Scientist: The target is 4a-hydroxytetrahydrobiopterin dehydratase from Methanobacteriales: MSNTKLLNHEKIKKRASELENWTVSENHHLSGVFLFNDLASSMHFAVKVGKIAEEMHHDPDMSIGAGKVELIIFTKDVGGLTDLDFDFAKKVEDIIGLNSKS

The starting antibody Fv, numbered sequentially along each chain, is: VH: QVQLKQSGPGLVQPGGSLSITCTVSGFSRTDYSVHWVRQSPGKGLEWLGVIWLIRYTRYNTPFTSRLSINKDNSKSQVFFKMNSLQSNDTAIYYCARPNGDDYGLFAYWGQGTLVTVSA VL: DIQMTQSPVILSVSPGERVSFSCRASQSVDSELHWYQQRTNGSPRLLIKYATELESGIPSRFSGSGSGTDFTLSINSVESEDIADYYCQQHVQHPFTFGAGTKLELK

Modelled complex:
């Protein structure tokens, strides 16, 4: 298996422009900070993120606080960013868009 | 101006350990990854590993059993430790980092630490 | 691992001449190819990033071209301060790898 390639810098720039709630750090990982009113809301969001992770077989690092969920995602096998990371990030944004409108 | 300053031993006995501290200073924004590269007559420039702000590390495969990179962000220091040195580990060891949000290319280099492994 | 092959081993040119350095990758590295200069007793100095982008502070006589597997660094008018070793490096995958270098000499 030779899936060891990082996304090149031009693809990272393009994919990052498709996201609103994530920061690309060091062209290596995506970081998202998501704010909520209380711990219960944070936990509900975290559970939805967990379901996406299981469906995609791709796990973020999560830090859950009383009004905040912090997510970090990158592809550990590759040691950096791949399309899978951006696909994950977009699905998480879709959770937020649906929740905040409803 | 960003500067990387390396501490340095000169001489290590065979089987001994090498420790180098890289101190990053003078930057206007945080750069999170620090890479280590060595240069020897036999193998030239050789990438050894990296540590990111999120404290993940990645090592070049031949070194995974004997290389450890750690950091103290509060002091802007990165610690390189390699065990079980042999004569073919004689090299100049560099810490290096990218500029801005670049990754995997090295705009800033330390001055190098010459490490000689001899009996 | 991706092998980076540089040629020639040594380039000898007269001041003011144009010179080109060749770097070939064993597989495609897209444009994720960088060039460094290293003077005697100095640390490597980044010259060109992403095959073609001149690093800030590098003289405009330096340029880079290529993509995929074949890359070229050029100096359009060599100066005495350009005496150095020149290395290419890929970052498309770990481990990052460097070429063995090309030494530039002046006649």
């Amino acid at each position: 298996m030779s899936n060891t390639k990082l996304l090149n810098h031009e693809k990272i720039k393009k994919r990052a422009s498709e996201l609103e709630n994530w920061t690309v750090s060091e062209n290596h990982h995506l970081s998202g900070v998501f704010l909520f009113n209380d711990l219960a809301s944070s936990m509900h969001f975290a559970v939805k993120v967990g379901k996406i992770a299981e469906e995609m077989h791709h796990d973020p690092d999560m830090s859950i606080g009383a009004g905040k969920v912090e997510l970090i995602i990158f592809t550990k096998d590759v040691g950096g960013l791949t399309d899978l990371d951006f696909d994950f990030a977009k699905k998480v944004e879709d959770i937020i868009g649906l929740n905040s409108k409803s | 101006q960003v500067q990387l300053k390396q501490s340095g031993p000169g001489l290590v006995q065979p089987g001994g350990s090498l420790s180098i501290t890289c101190t990053v200073s003078g930057f206007s924004r945080t750069d999170y990854s620090v890479h280590w590269v060595r240069q020897s007559p036999g193998k030239g420039l050789e990438w050894l590993g990296v540590i990111w702000l999120i404290r993940y590390t990645r090592y070049n495969t031949p070194f995974t059993s004997r290389l450890s990179i750690n950091k103290d962000n509060s002091k802007s220091q990165v610690f390189f430790k390699m065990n079980s040195l042999q004569s073919n580990d004689t090299a100049i060891y560099y810490c290096a980092r990218p500029n801005g949000d670049d990754y995997g290319l090295f705009a800033y280099w330390g001055q190098g630490t010459l490490v000689t492994v001899s009996a | 691992d991706i092998q980076m092959t540089q040629s020639p081993v040594i380039l000898s040119v007269s001041p003011g001449e144009r010179v080109s350095f060749s770097c070939r990758a064993s597989q495609s590295v897209d444009s994720e190819l960088h060039w460094y200069q290293q003077r005697t007793n100095g640390s490597p100095r980044l010259l060109i990033k992403y095959a073609t982008e001149l690093e800030s502070g590098i003289p405009s006589r330096f340029s880079g071209s290529g993509s995929g597997t074949d890359f070229t660094l050029s100096i359009n008018s060599v100066e005495s301060e350009d005496i150095a070793d020149y290395y290419c490096q890929q970052h498309v995958q770990h481990p990052f790898t460097f070429g063995a270098g090309t030494k530039l000499e002046l006649k």

Colleague: Every structure and every effect on binding here is computed, not measured.

Scientist: VL Tyr50 rests against the target's His9. What happens to binding in the VL Tyr50→Ser variant?

Colleague: It is predicted to fall sharply. The complex has no reliable modelled arrangement, so I can only infer that serine is too small to replace the ring against that helical histidine.

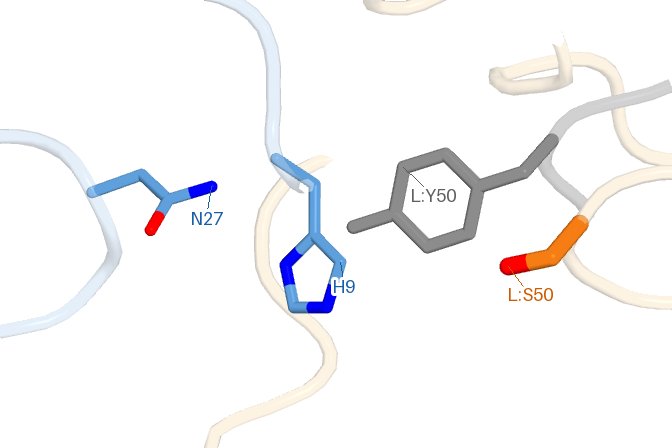
VL Tyr50→Ser, with the old side chain gray, the new one orange, and target His9 and Asn27 blue. Each close-up shows one of several predicted models, with close polar atoms joined by dashes; the discussion ignores those that don't recur across predictions.

Scientist: VL His94 touches target Leu6 and Gly79 and hydrogen-bonds to the Val78 backbone. Is His94→Tyr expected to increase affinity?

Colleague: No, little change is expected. Tyrosine keeps the packing and bonds to the Gly79 backbone instead, while VL Ser28 loses its bond to target Lys5. Either polar ring seems to fit, and the parent sequence keeps histidine.

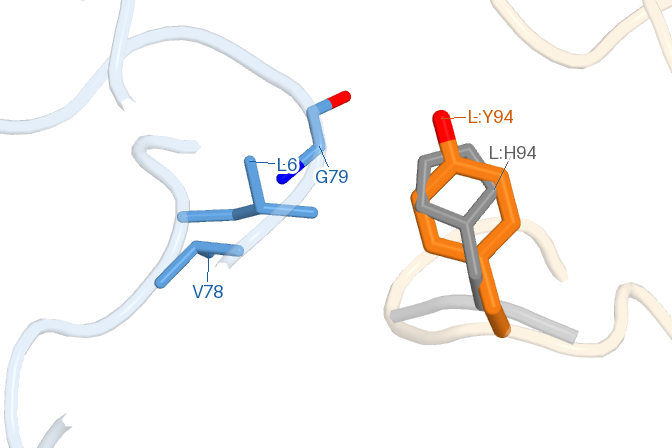
VL His94→Tyr with target Leu6, Val78 and Gly79.

Scientist: VL Glu32 lies against target Asn8 and His9, hydrogen-bonding to both the backbone and side chain of His9. Can I order Glu32→Ser without worrying about losing binding?

Colleague: No, predicted binding drops steeply, and no dependable structure emerges. Serine can form hydrogen bonds but is probably too short to make these.

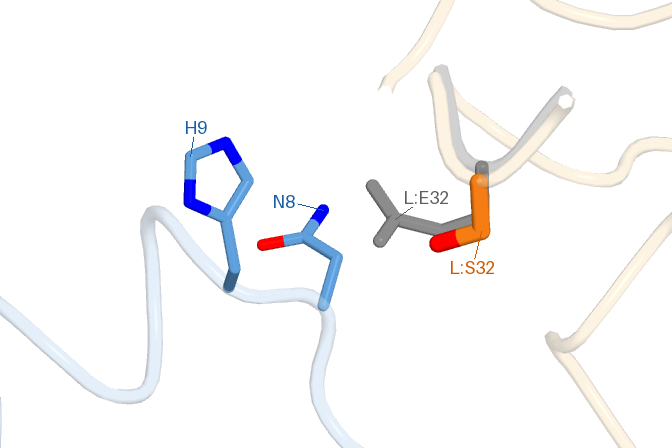
VL Glu32→Ser with target Asn8 and His9.

Scientist: What happens if that same His9 partner is changed by VL Glu32→Ala?

Colleague: Binding is expected to go far down, again without a trustworthy placement. A methyl group cannot form glutamate's hydrogen bonds, which may explain the loss.

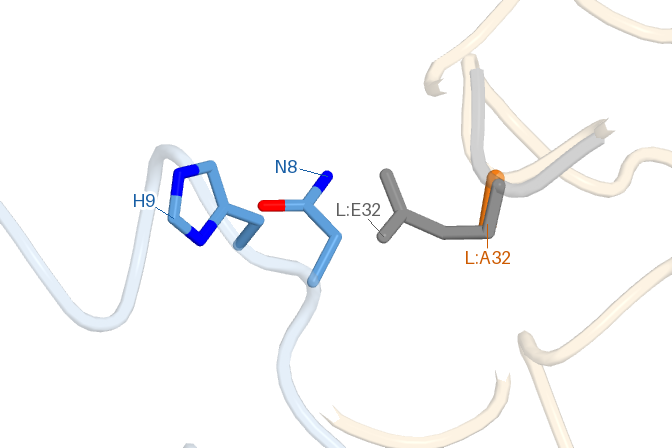
VL Glu32→Ala with target Asn8 and His9.

Scientist: Is a longer side chain there, VL Glu32→Arg, expected to increase affinity?

Colleague: No, a large decrease is expected. The contacts are uncertain, but arginine reverses the charge and donates hydrogen bonds where the target apparently wants an acceptor.

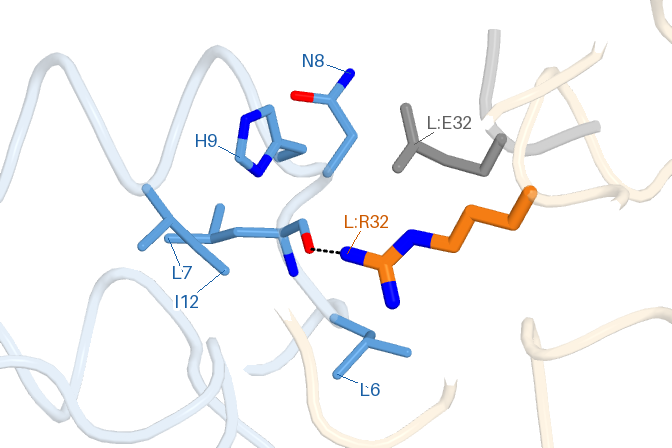
VL Glu32→Arg with target Leu6, Leu7, Asn8, His9 and Ile12.

Scientist: VL Asp30 hydrogen-bonds to target Asn8. Can I safely order Asp30→Leu?

Colleague: No, binding is predicted to be much weaker, and the antibody cannot be placed with confidence. Leucine presumably leaves the Asn8 amide without its polar partner.

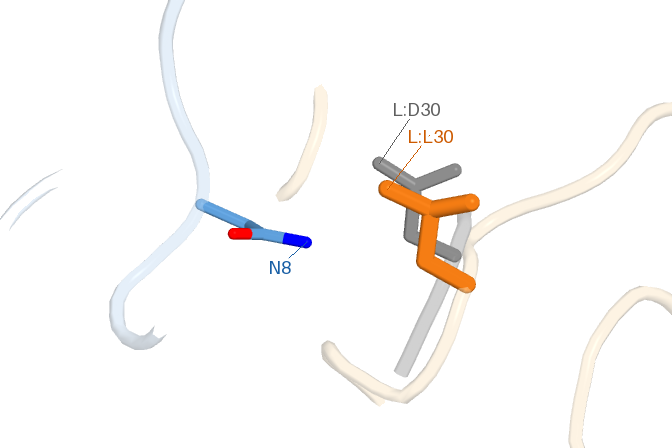
VL Asp30→Leu with target Asn8.

Scientist: VH Leu53, in CDR-H2, only grazes target Glu26. What happens to binding in the Leu53→Ala variant?

Colleague: It is predicted to go up, and this becomes the parent sequence. The Ala53 backbone hydrogen-bonds to Glu26, and VH Arg58 gains contact with target Gly79. Removing bulk may let the loop settle closer.

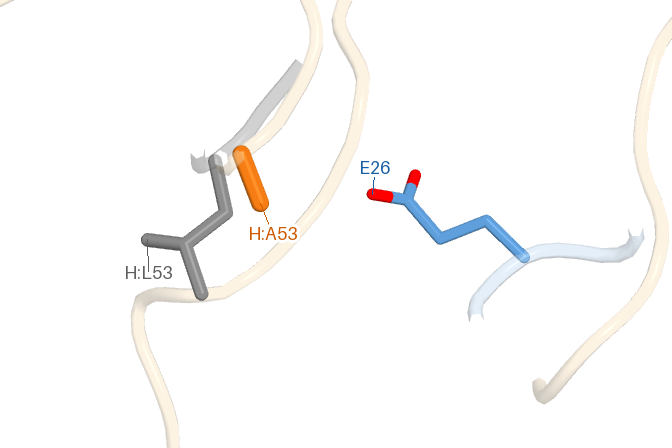
VH Leu53→Ala with target Glu26.

Scientist: VL Ser31 makes no lasting contact with the target. Is Ser31→Thr expected to increase affinity?

Colleague: No, it is expected to stay about level, so serine remains. Threonine brushes target His9, probably too lightly to matter.

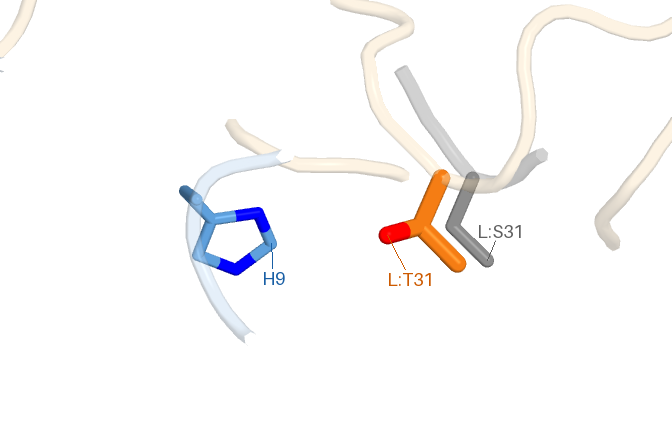
VL Ser31→Thr with target His9.

Scientist: VH Tyr32, in CDR-H1, hardly reaches target Glu26. Can I order Tyr32→Leu without losing binding?

Colleague: Yes, predicted binding improves, and Leu32 joins Ala53 in the parent sequence. Leucine sits against Glu26, perhaps fitting along the glutamate's methylene groups more easily than the rigid ring does.

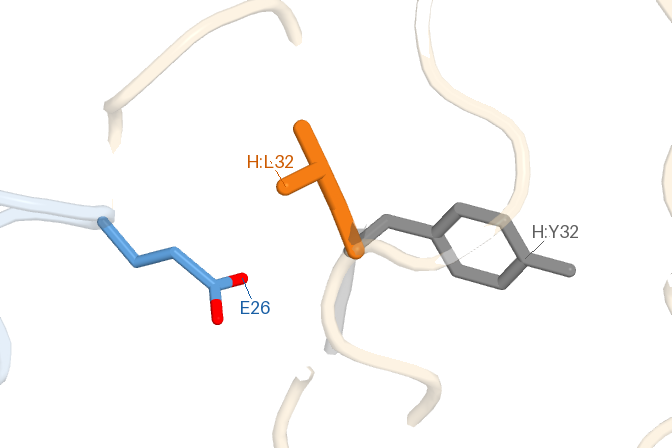
VH Tyr32→Leu with target Glu26.

Scientist: VH Ser33 hydrogen-bonds to target Glu26 through both backbone and side chain. What happens with Ser33→Asp?

Colleague: Modelled binding goes down. The backbone bond survives and VH Trp52 gains contact with Glu26, but the hydroxyl's bond is gone. Two negative charges now sit close together and likely repel.

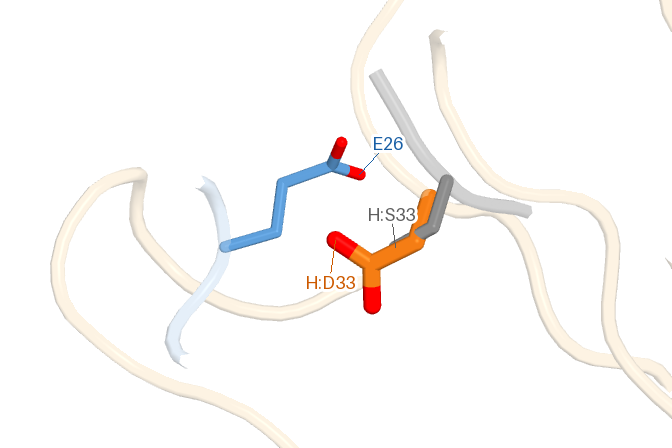
VH Ser33→Asp with target Glu26.

Scientist: VH Ile54 nestles against target His29, Ile72 and Phe74. Is Ile54→Thr expected to increase affinity?

Colleague: No, a decrease is expected. Threonine still meets His29 and Ile72 but loses Phe74. This largely hydrophobic patch seems to prefer a bigger, less polar side chain.

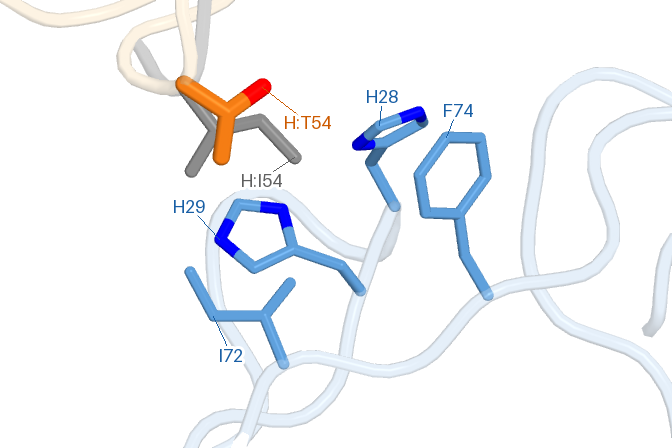
VH Ile54→Thr with target His28, His29, Ile72 and Phe74.

Scientist: VH Ala53 has that backbone bond to target Glu26. Can I order Ala53→Pro without worry?

Colleague: No, binding is predicted to drop. Proline only skims Glu26, and VH Ile54 loses target Phe74, although VH Trp52 gains a hydrogen bond to target His28. Proline lacks an amide hydrogen and restricts the backbone, which could both break the bond and shift the loop.

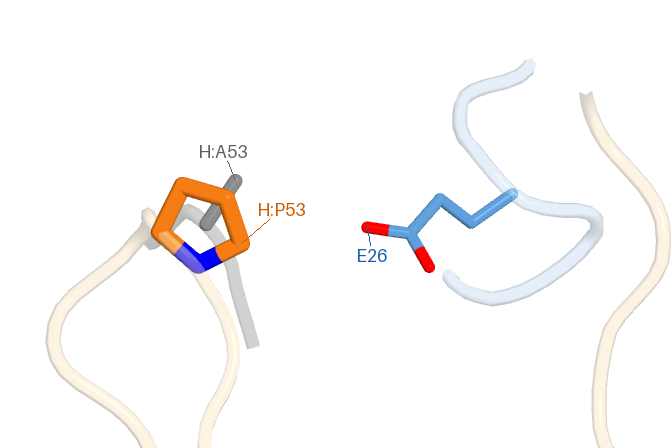
VH Ala53→Pro with target Glu26.

Scientist: Back at the target's His29, Ile72 and Phe74 patch, what happens with VH Ile54→Ser?

Colleague: Predicted binding falls a long way. Serine keeps no stable contact with the target. Together with threonine's milder loss, this suggests the penalty grows as nonpolar surface is removed.

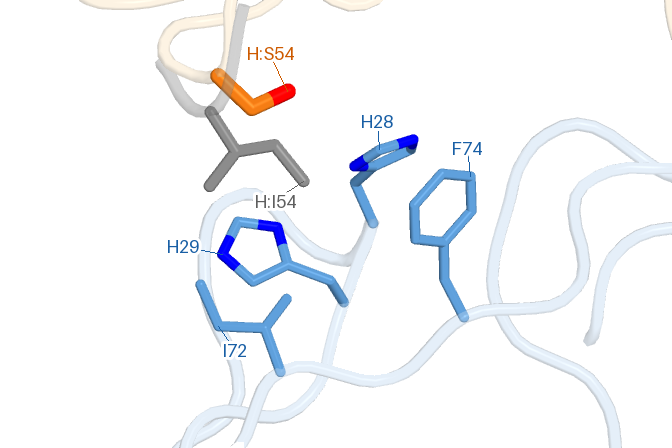
VH Ile54→Ser with target His28, His29, Ile72 and Phe74.

Scientist: VL Gln93 hydrogen-bonds to target Thr4. Is Gln93→Ala expected to increase affinity?

Colleague: No real change is expected, and glutamine stays. Alanine gives up the contact, so this bond near the target's N-terminus seems to contribute little, perhaps because water readily replaces it.

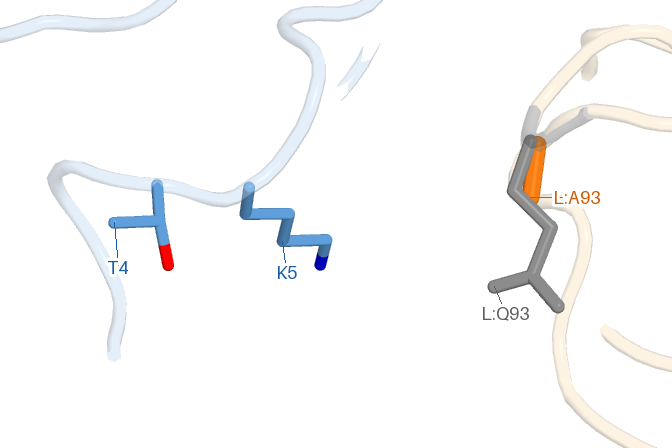
VL Gln93→Ala with target Thr4 and Lys5.

Scientist: Can I order VL Glu32→Val, replacing the glutamate on target Asn8 and His9, without losing binding?

Colleague: No, a severe loss is predicted. Valine has only marginal contact with Asn8 and no bonds to His9. VH Tyr103 gains contact with target His28 and a bond to the Gly79 backbone, apparently without compensating. As with serine, alanine and arginine, the missing carboxylate is the likely cause.

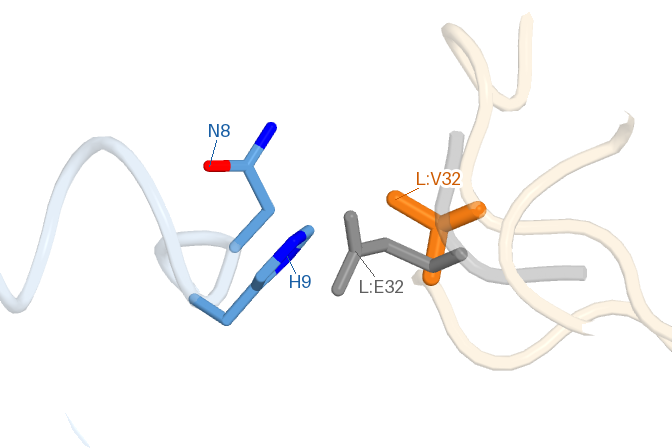
VL Glu32→Val with target Asn8 and His9.

Scientist: VH Tyr103, in CDR-H3, leans on target Leu6 and Asn27. What happens to binding in the Tyr103→Asp variant?

Colleague: It is predicted to rise, so Asp103 enters the parent sequence. Aspartate only lightly touches target Glu26, Asn27 and His28, which does not explain the gain. Elsewhere, new packing appears between VH Trp52 and target Glu26, VH Arg58 and target Val78, and VH Asp101 and target Ser25. Losing the ring may let those residues seat better.

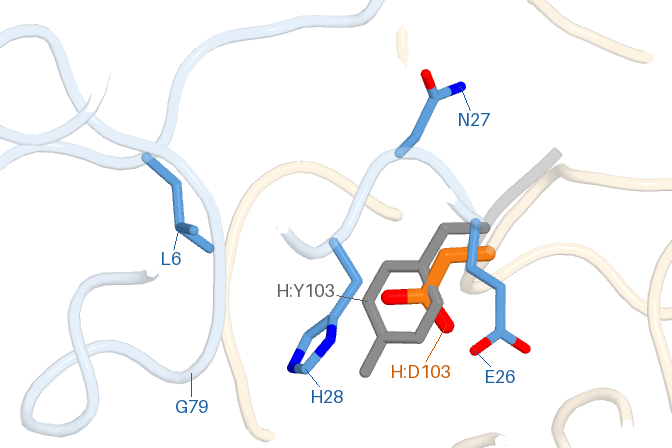
VH Tyr103→Asp with target Leu6, Glu26, Asn27, His28 and Gly79.

Scientist: VL Tyr50 still contacts target His9. On this parent sequence, is Tyr50→Ser expected to increase affinity?

Colleague: No, a large decrease is expected here too. Serine holds no steady contact, and a new one between VH Ile54 and target His28 does not appear to make up for it.

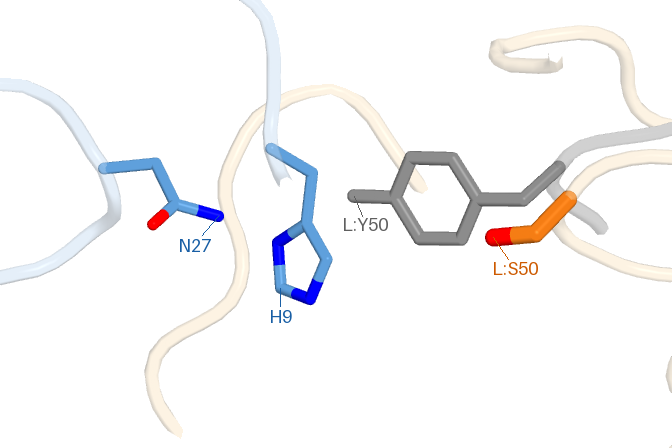
VL Tyr50→Ser with target His9 and Asn27.

Scientist: Can I safely order VL Tyr50→Gln at that same His9 contact?

Colleague: No, computed binding drops heavily. Glutamine scarcely meets His9, while VH Ile54 again picks up target His28. Neither a short nor a longer polar side chain replaces tyrosine, suggesting that its broad aromatic surface matters.

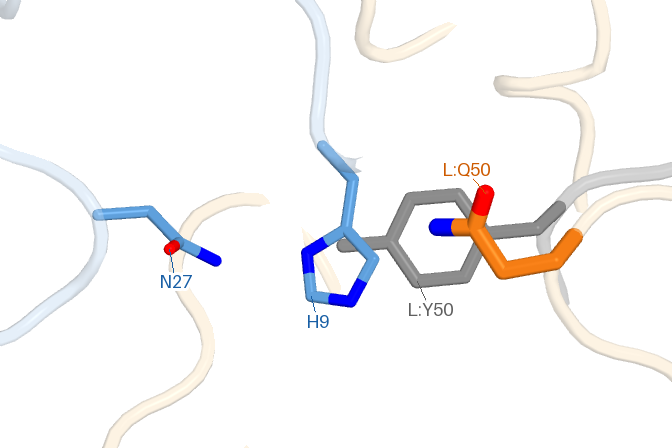
VL Tyr50→Gln with target His9 and Asn27.

Scientist: Which design comes out best overall?

Colleague: The one carrying VH Tyr32→Leu/Leu53→Ala/Tyr103→Asp, with VL unchanged. It is predicted to bind far better than the start, and its interface is modelled with confidence: VH: QVQLKQSGPGLVQPGGSLSITCTVSGFSRTDLSVHWVRQSPGKGLEWLGVIWAIRYTRYNTPFTSRLSINKDNSKSQVFFKMNSLQSNDTAIYYCARPNGDDDGLFAYWGQGTLVTVSA VL: DIQMTQSPVILSVSPGERVSFSCRASQSVDSELHWYQQRTNGSPRLLIKYATELESGIPSRFSGSGSGTDFTLSINSVESEDIADYYCQQHVQHPFTFGAGTKLELK

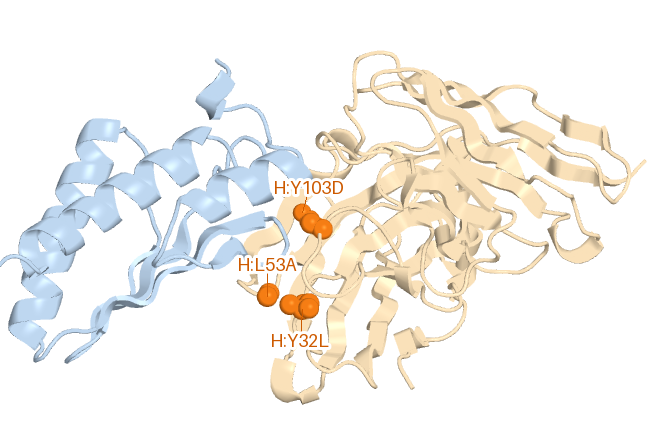
The final complex, with the target pale blue, the binder pale orange, and side chains that differ from the start as orange spheres.

Scientist: So what does this target want from a binder?

Colleague: At the target's Asn8 and His9, the predictions favor hydrogen-bond acceptors at VL Asp30 and Glu32 and an aromatic ring at VL Tyr50. Every substitution tried at those positions brings a large predicted loss. On the target's His29, Ile72 and Phe74 patch, they favor the hydrophobic bulk of VH Ile54.

Around target Glu26, they favor leucine at VH 32, serine's hydroxyl at VH 33 and a small alanine at VH 53 whose backbone can hydrogen-bond. Aspartate is preferred to tyrosine at VH 103, possibly for indirect reasons. VH Trp52, Tyr56, Arg58, Asp101 and Asp102 also line the final interface, though no variant tests them. VL 31, 93 and 94 each tolerate the substitution tried.

The predictions argue against a negative charge at VH 33, proline at VH 53, and small polar residues at VH 54. The predicted gains all come from shrinking bulky VH side chains while leaving the anchoring residues in place.